The target was a thioredoxin-dependent peroxiredoxin from Thermodesulfobacteriota.

Target sequence: MSDPYIPVEGDLAPAFSLPASDGRLLGPKDFTGKWLVVYFYPKDSTSGCTTEAVEFSALVPEFEKLGASVVGVSRDSLGSHAKFIAKQQLTIPLLSDVGKLAIESYGAWREKTLYGKVSLGVVRSTFLIGPDGRVARAWPKVAKAAGHAQEVLEALRELRENTKEA

Starting minibinder: GESRKEIDERLIKKAIKGMYENDFGIDEKEAEKIAEVLRKFAKENEKETDDDKLHMRMIDIFIEEFQ

Here is the predicted structure of the unmutated complex.
Amino acid sequence: MSDPYIPVEGDLAPAFSLPASDGRLLGPKDFTGKWLVVYFYPKDSTSGCTTEAVEFSALVPEFEKLGASVVGVSRDSLGSHAKFIAKQQLTIPLLSDVGKLAIESYGAWREKTLYGKVSLGVVRSTFLIGPDGRVARAWPKVAKAAGHAQEVLEALRELRENTKEA
Amino acid sequence: GESRKEIDERLIKKAIKGMYENDFGIDEKEAEKIAEVLRKFAKENEKETDDDKLHMRMIDIFIEEFQ
């Protein structure tokens, strides 16, 4: 697999409309005028993905104060998402992308290496989308799940300060 | 030294550790199922003494059967 295109700052956020754990169909168009965090993760109920989801959920009130919503995206079914949410008491919508529509358009479906062997999979990544529907900040590969949600929150604060002064 | 069974378990642990470290999205339940499959493989190949070859075959099995 050759290198996929990964959206960068300034790009229009690739469109999608995916089933969400809360019963809605959600995509970037539903958040026009607001900030949106879209994070991609490999699989429900795994250690890194649990840490990431729990930390984002804990910070939802802080994101809301800044006019932002957070959604997570994986290939898992809505049934899997429901179990994950119930077990961890998550407060963010999880979107089911079985067909890899958003996953591929955001460049999150890439080669992964295990002891020199190549496999394809979802690479942990995050996109902060501004009120204009454009990518304001991208994390094309999140190396460490712990602390990432706070990092995104701080980036949002910084971007809101710069936007107000411009 | 290390018995064949002890070597096989070390190779299996190494494979699973790599899966976690490289974010292949396995949980504890999947890790146990993978370990079970890899133990069967190791027993079926107990005459093989090239540990690197066995380890790489374990990685092939993971990619082919669990990805």

Every structure and every change in binding described here came from computation, and none was measured in the lab.

In the first step, where Asn22Lys was made, the binder's predicted affinity slipped. Asn22, in the binder's first helix, had only grazed the target's Lys112, Thr113 and Leu114, and the variant could not be placed reliably. Putting a positive charge near Lys112 may have been unfavorable. The starting design remained the template, the best design so far and the one on which the next change was made.

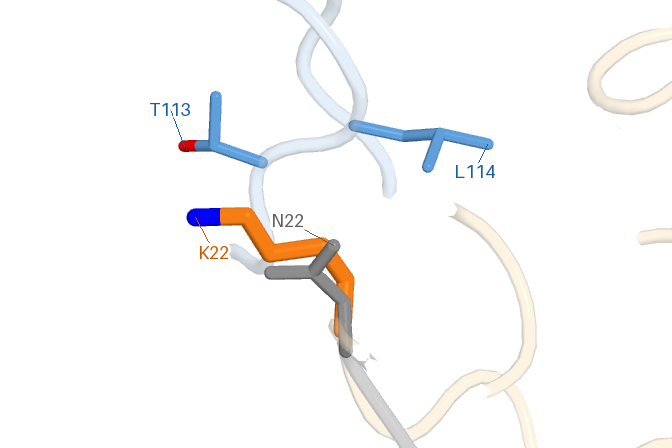
Asn22Lys laid onto the earlier pose near the target's Thr113 and Leu114, with the old side chain gray, the new one orange and target residues blue. Each close-up shows one of several predicted models, with close polar atoms joined by dashes; only those that persist from model to model count as bonds in the text.

The model said that Phe24Met weakened the interface with the target. Phe24, in the loop after the binder's first helix, had rested against the target's Lys112, Thr113, Leu114 and Ser119. Methionine is also hydrophobic, though more flexible, and on this template it gave no dependable binding geometry to inspect. The change was set aside.

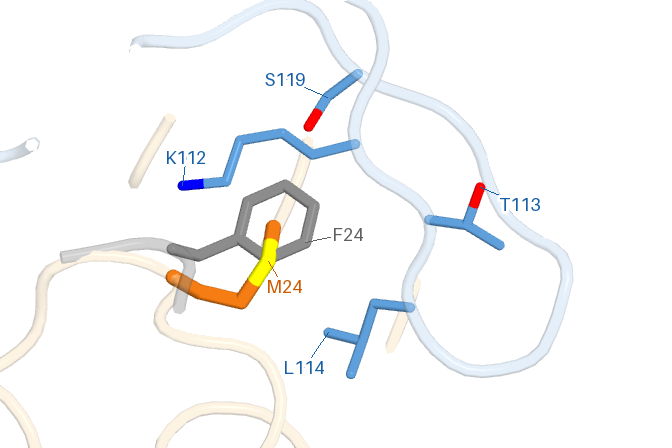
Phe24Met with the target's Lys112, Thr113, Leu114 and Ser119.

In simulations of the complex, the Asp60His variant was predicted to bind less favorably than the template. Asp60, on the binder's third helix, had formed a salt bridge with the target's Lys117. A mostly neutral histidine cannot supply the negative half of that pair, which may be why the variant's position became uncertain.

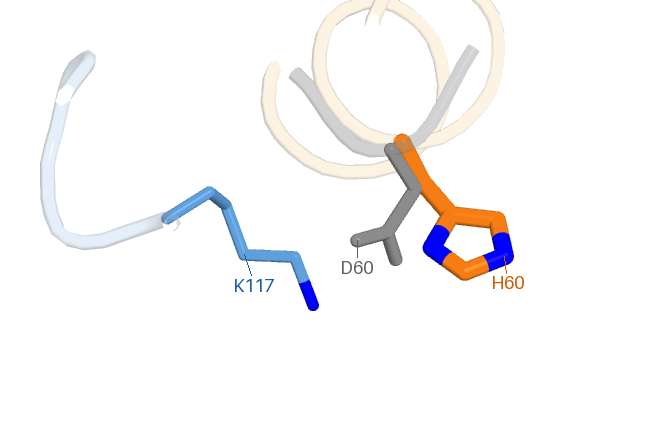
Asp60His beside the target's Lys117.

Following Phe24Trp, the complex was predicted to be less stable. Tryptophan kept an aromatic ring in the binder's loop, but no convincing arrangement replaced the phenylalanine's packing on the target's Lys112, Thr113, Leu114 and Ser119. Being aromatic was apparently not sufficient, and the larger ring may have fitted poorly.

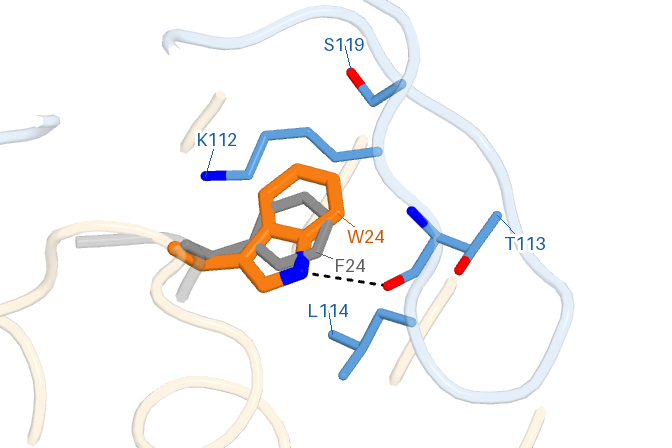
Phe24Trp with the target's Lys112, Thr113, Leu114 and Ser119.

Computed affinity following Ile63Trp turned out lower. Ile63, on the binder's third helix, had lain against the target's Lys117 and Ser119, both in a strand. A compact aliphatic group can sit comfortably along a lysine's hydrocarbon stem, whereas an indole probably needed more room. The variant was not docked with any certainty.

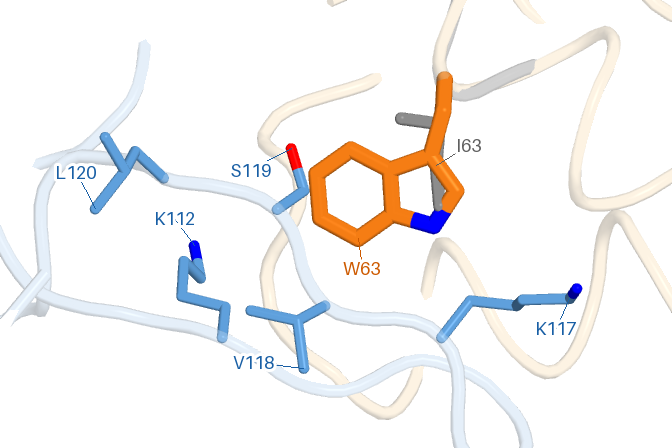
Ile63Trp laid onto the earlier pose, with the target's Lys112, Lys117, Val118, Ser119 and Leu120.

For predicted binding to the target, Asp60Tyr was detrimental. Like histidine, tyrosine removed the binder carboxylate that had paired with the target's Lys117, and again the binding mode was unresolved. An aromatic ring can interact with a lysine, but here it seemed a poor substitute for an opposite charge.

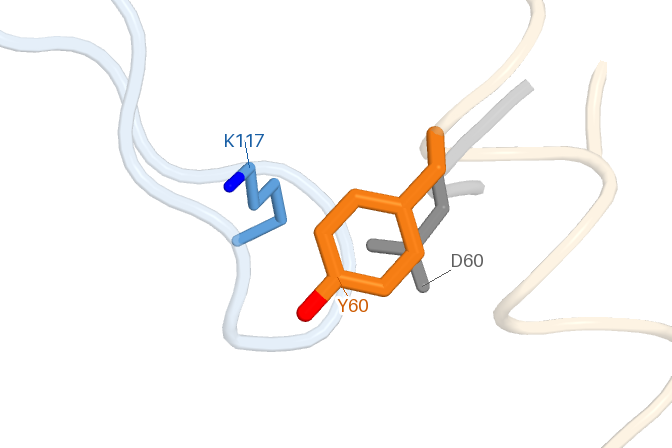
Asp60Tyr beside the target's Lys117.

Where Ala15Pro was made, modelled affinity fell. The binder's Ala15 had made only glancing contact with the target's Tyr115, so there was little direct interaction to lose, yet the variant had no trustworthy placement. Proline lacks the amide hydrogen that a helix needs, and I suspect it distorted the first helix.

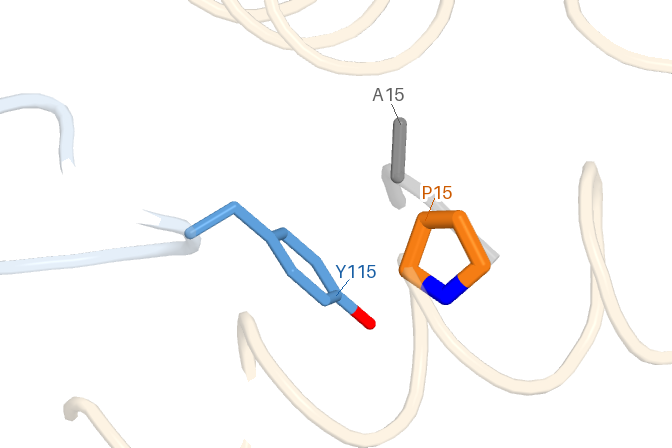
Ala15Pro near the target's Tyr115.

According to the model, Gly18Pro weakened the interface. Gly18 lay one turn further along the same binder helix, just brushing the target's Leu114 and Tyr115. No reliable complex emerged with proline there. The ring could have kinked the helix or crowded a close approach to the target, and this step could not distinguish the two.

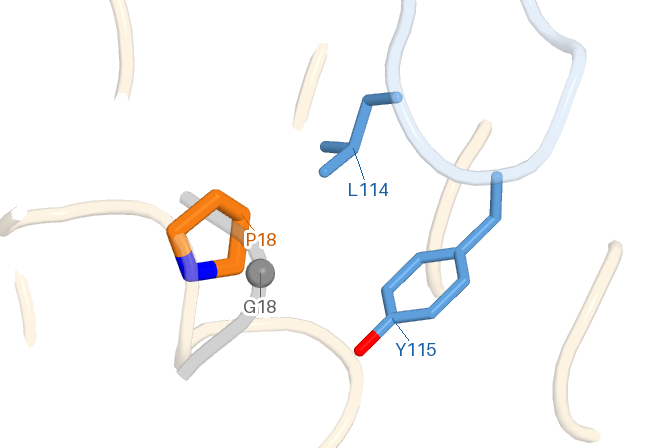
Gly18Pro laid onto the earlier pose, near the target's Leu114 and Tyr115.

Simulations predicted that the His55Tyr variant would bind less favorably than the template. His55, on the binder's third helix, had packed against the target's Tyr115, a loop residue. Tyrosine offered a larger ring tipped with a hydroxyl, which may have been awkward to accommodate, but the variant's placement was too uncertain to show that.

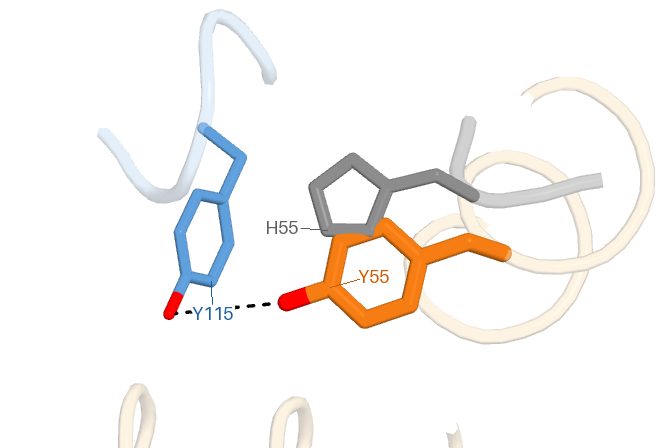
His55Tyr beside the target's Tyr115.

Following Lys14Val, the modelled complex was less stable. Lys14, in the binder's first helix, had both leaned on the target's Tyr115 and made a backbone hydrogen bond to it. Valine is short, branched and less comfortable in a helix, so it probably could not reproduce that grip. No clear binding mode was found.

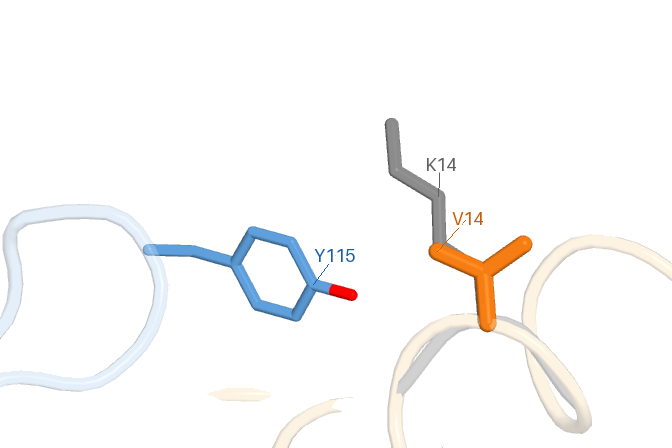
Lys14Val laid onto the earlier pose, beside the target's Tyr115.

Predicted affinity following Phe24Leu came out lower. Leucine kept the binder's loop position hydrophobic, but gave no credible fit where phenylalanine had met the target's Lys112, Thr113, Leu114 and Ser119. In the starting design, then, none of the replacements tried had matched phenylalanine, which suggested that shape mattered as well as hydrophobicity.

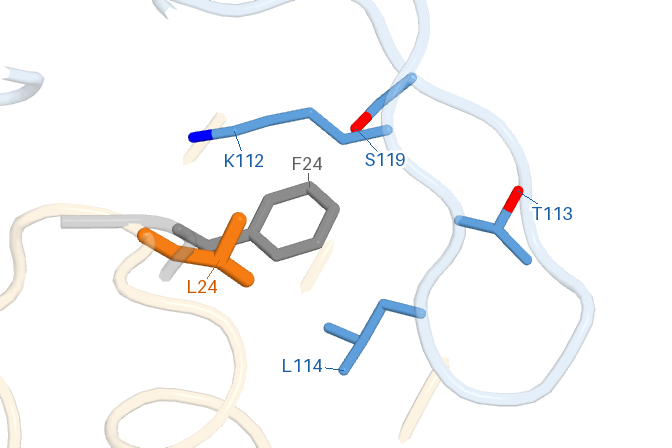
Phe24Leu with the target's Lys112, Thr113, Leu114 and Ser119.

In the predictions, Gly25Ala was detrimental to binding. Gly25, in the same binder loop, had lightly touched the target's Pro42, Lys43 and Thr46, and adding a methyl group left the docking in doubt. Glycine can adopt backbone angles that strain other residues, and the loop may have depended on that freedom.

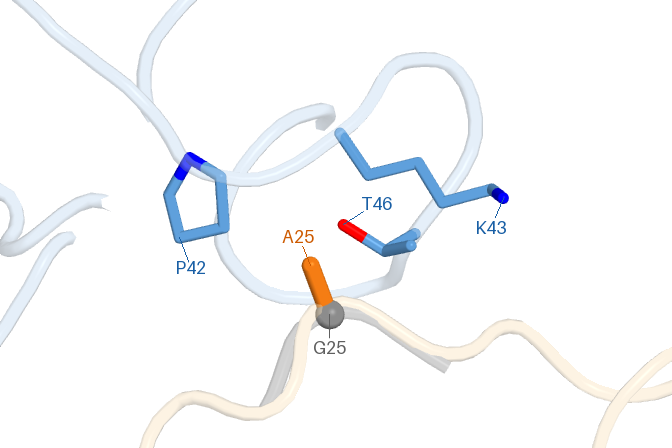
Gly25Ala laid onto the earlier pose, near the target's Pro42, Lys43 and Thr46.

With Asp60Arg, the binder's expected affinity dropped. The change put a positive charge where the salt bridge to the target's Lys117 had been, and the complex was again poorly defined. Histidine, tyrosine and arginine had all removed the acid, so its loss was the simplest common explanation. The template was still the starting design.

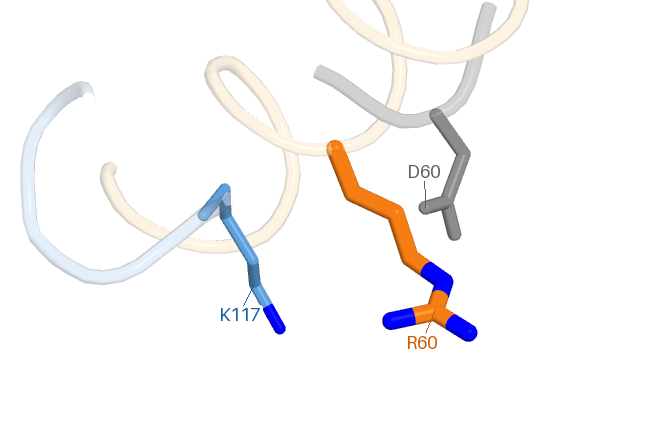
Asp60Arg beside the target's Lys117.

The model indicated that Asp27Thr strengthened the interface. Asp27, in the binder's loop, had packed against the target's Thr46, while the threonine only skimmed Ser45 and Thr46. More contact was therefore not the explanation. A neutral side chain may have been easier to place by this target loop, which also carries Asp44, or may have settled the binder's own loop. This variant became the template.

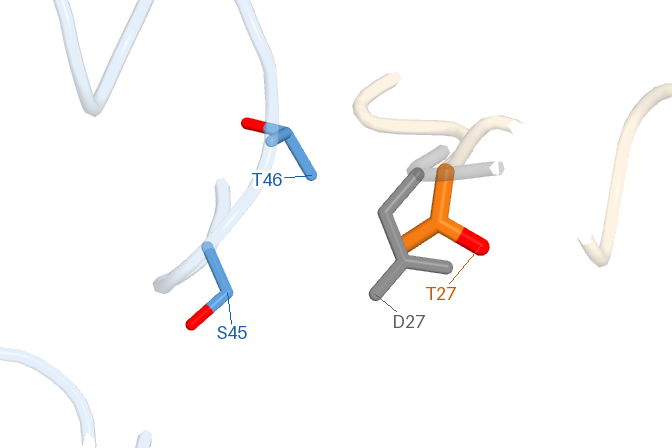
Asp27Thr near the target's Ser45 and Thr46.

In simulations, the Phe62Ile variant was predicted to bind far less favorably than the new template. Phe62, on the binder's third helix, had packed against the target's Leu114, and with isoleucine the binder could no longer be positioned with confidence. The shorter, branched side chain probably could not cover the leucine as the ring had, and may also have loosened the binder's own core.

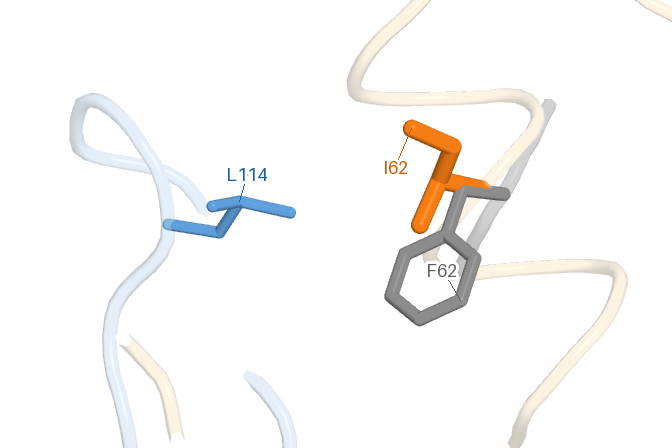
Phe62Ile laid onto the earlier pose, beside the target's Leu114.

Following Asp23Glu + Phe24Met + Glu64Lys, the complex was predicted to be less stable. In the binder's loop, Glu23 kept the aspartate's interactions with the target: packing on Pro42, a backbone hydrogen bond to Lys112 and a salt bridge with Arg124. Met24 held on to Lys112 and Leu114, gave up Thr113, and gained Ser119, which Phe24 no longer packed against in this template, along with a main-chain hydrogen bond to Val122. Binder position 64, on the third helix, made no lasting contact with the target as either glutamate or lysine.

The binder also shifted on the target. Its Met19 and Asn22 came to rest on Leu114 and its Tyr20 on Lys43, but its Lys14 let go of Tyr115 and its Glu30 lost a salt bridge with Lys43. Those losses may have outweighed the gains, though no single change could be blamed. The combination was dropped.

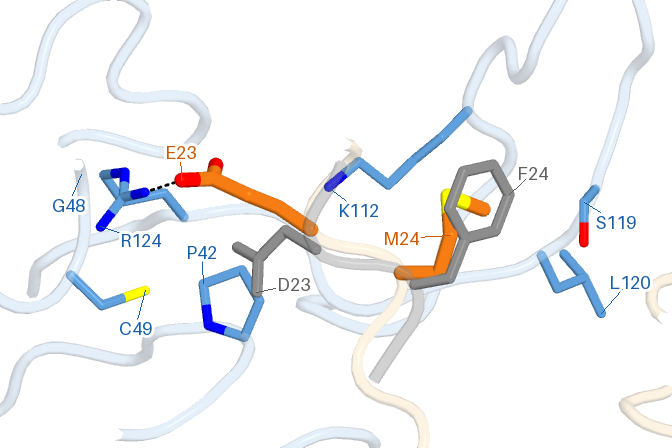
Phe24Met and Asp23Glu, with the old binder laid onto the new pose, and the target's Pro42, Gly48, Cys49, Lys112, Ser119, Leu120 and Arg124.

Computed affinity following Asp23Glu + Ile26Val + His55Phe turned out higher. The binder's Glu23 preserved the bonds to the target's Lys112 and Arg124 but came off Pro42. Val26, in the loop, grazed the target's Thr46 much as isoleucine had, and Phe55 took over the histidine's packing on Tyr115. Elsewhere, the binder's Ile63 picked up Ser119 and its Met56 left Tyr115.

A ring without tyrosine's hydroxyl may have suited position 55, and a longer acid may have reached Arg124 more easily, but the changes arrived together and none could be given the credit. All three were carried into the template.

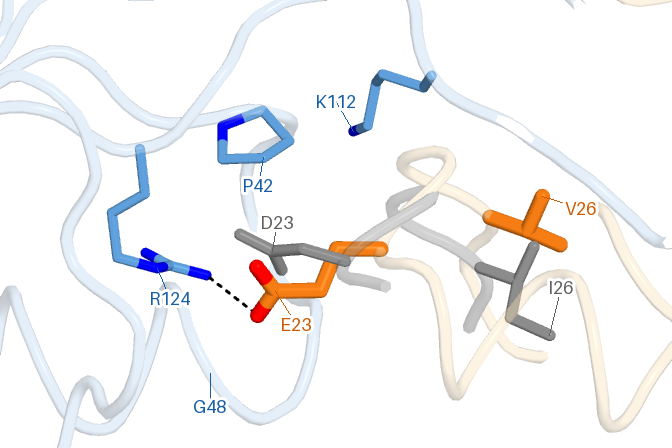
Asp23Glu and Ile26Val with the target's Pro42, Gly48, Lys112 and Arg124.

For predicted binding, Phe24Met on this template was beneficial, and it was kept. The binder's Met24 packed on the target's Lys112 and Leu114 without the phenylalanine's contact to Thr113, while neighboring Glu23 returned to Pro42. The same change had fared worse in the starting design, and also in a combination that already included Glu23 and Thr27. Its value evidently depended on its surroundings, and perhaps the flexible side chain fitted only with Val26 or Phe55 present, or without Lys64.

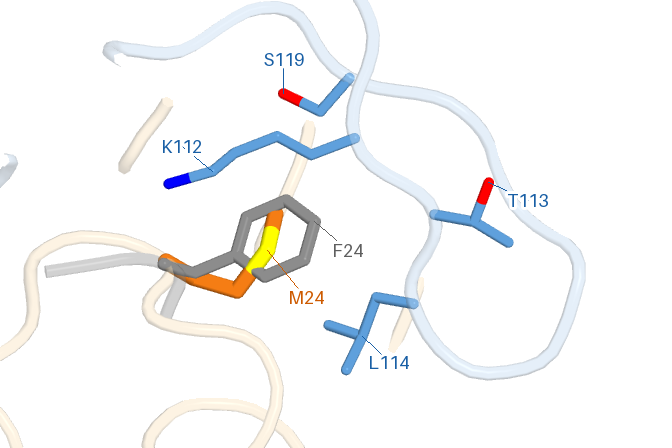
Phe24Met with the target's Lys112, Thr113, Leu114 and Ser119.

Where Glu65Lys was made, predicted affinity climbed, and the change was retained. Neither side chain at this position, near the end of the binder's third helix, touched the target consistently, and the only difference noted at the interface was that Glu23 left Pro42 again. The contacts did not explain the gain, although a positive charge near a helix's C-terminus can stabilize it.

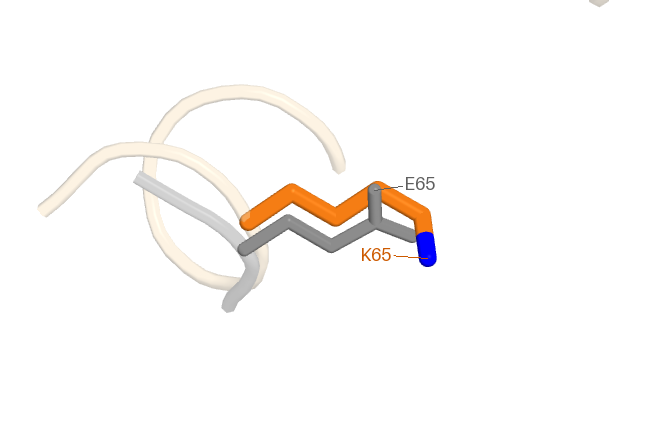
Glu65Lys, with no target residue close enough to be drawn.

That variant was the best overall, and it was predicted to bind far better than the starting design, with a confidently modelled interface. It carried Asp23Glu + Phe24Met + Ile26Val + Asp27Thr + His55Phe + Glu65Lys.

Final sequence: GESRKEIDERLIKKAIKGMYENEMGVTEKEAEKIAEVLRKFAKENEKETDDDKLFMRMIDIFIEKFQ

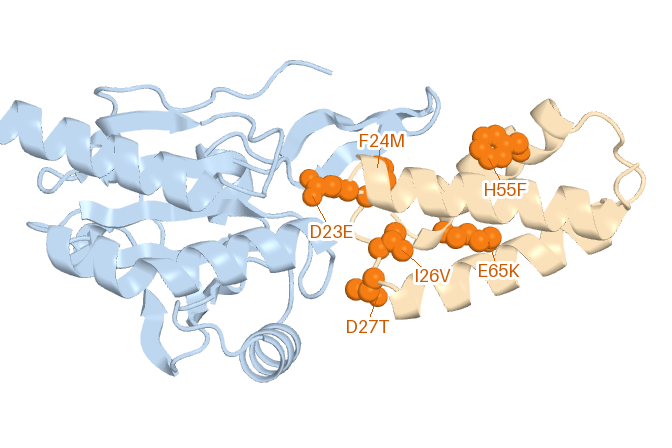
The whole final complex, with the target pale blue, the binder pale orange and the side chains that differ from the start as orange spheres.

Taken together, the predictions favored a binder that wrapped the target's stretch from Lys112 to Ser119 in largely hydrophobic side chains. In the final model, the target's Leu114 was covered by binder residues Asn22, Met24, Ile59 and Phe62, and its Tyr115 by Lys14, Phe55, Met56 and Ile59. The binder's Met56, Ile59 and Ile63 lay along Lys117, while Ile63 and Gln67 met Ser119, the latter through a hydrogen bond. The preferred side chains were an aromatic ring at binder position 62, a long lysine at 14, a compact aliphatic group at 63 and, as part of a combination, phenylalanine at 55. Position 24 favored phenylalanine or methionine, depending on the rest of the binder.

Around that patch, the favored designs set acids against the target's basic residues: binder Asp60 against Lys117, Glu23 against Arg124 and Glu30 against Lys43. They also kept glycine at 25, took a neutral threonine at 27, which finally rested on Lys43, and took lysine at 65, off the interface. The predictions argued against removing the acid at 60, shrinking Phe62 or Lys14, putting proline in the first helix, or introducing lysine at 22, tyrosine at 55, leucine at 24, or tryptophan at 24 or 63. Most of those changes were tried only in the starting design, and position 24 showed that a preference could reverse once the rest of the binder had changed.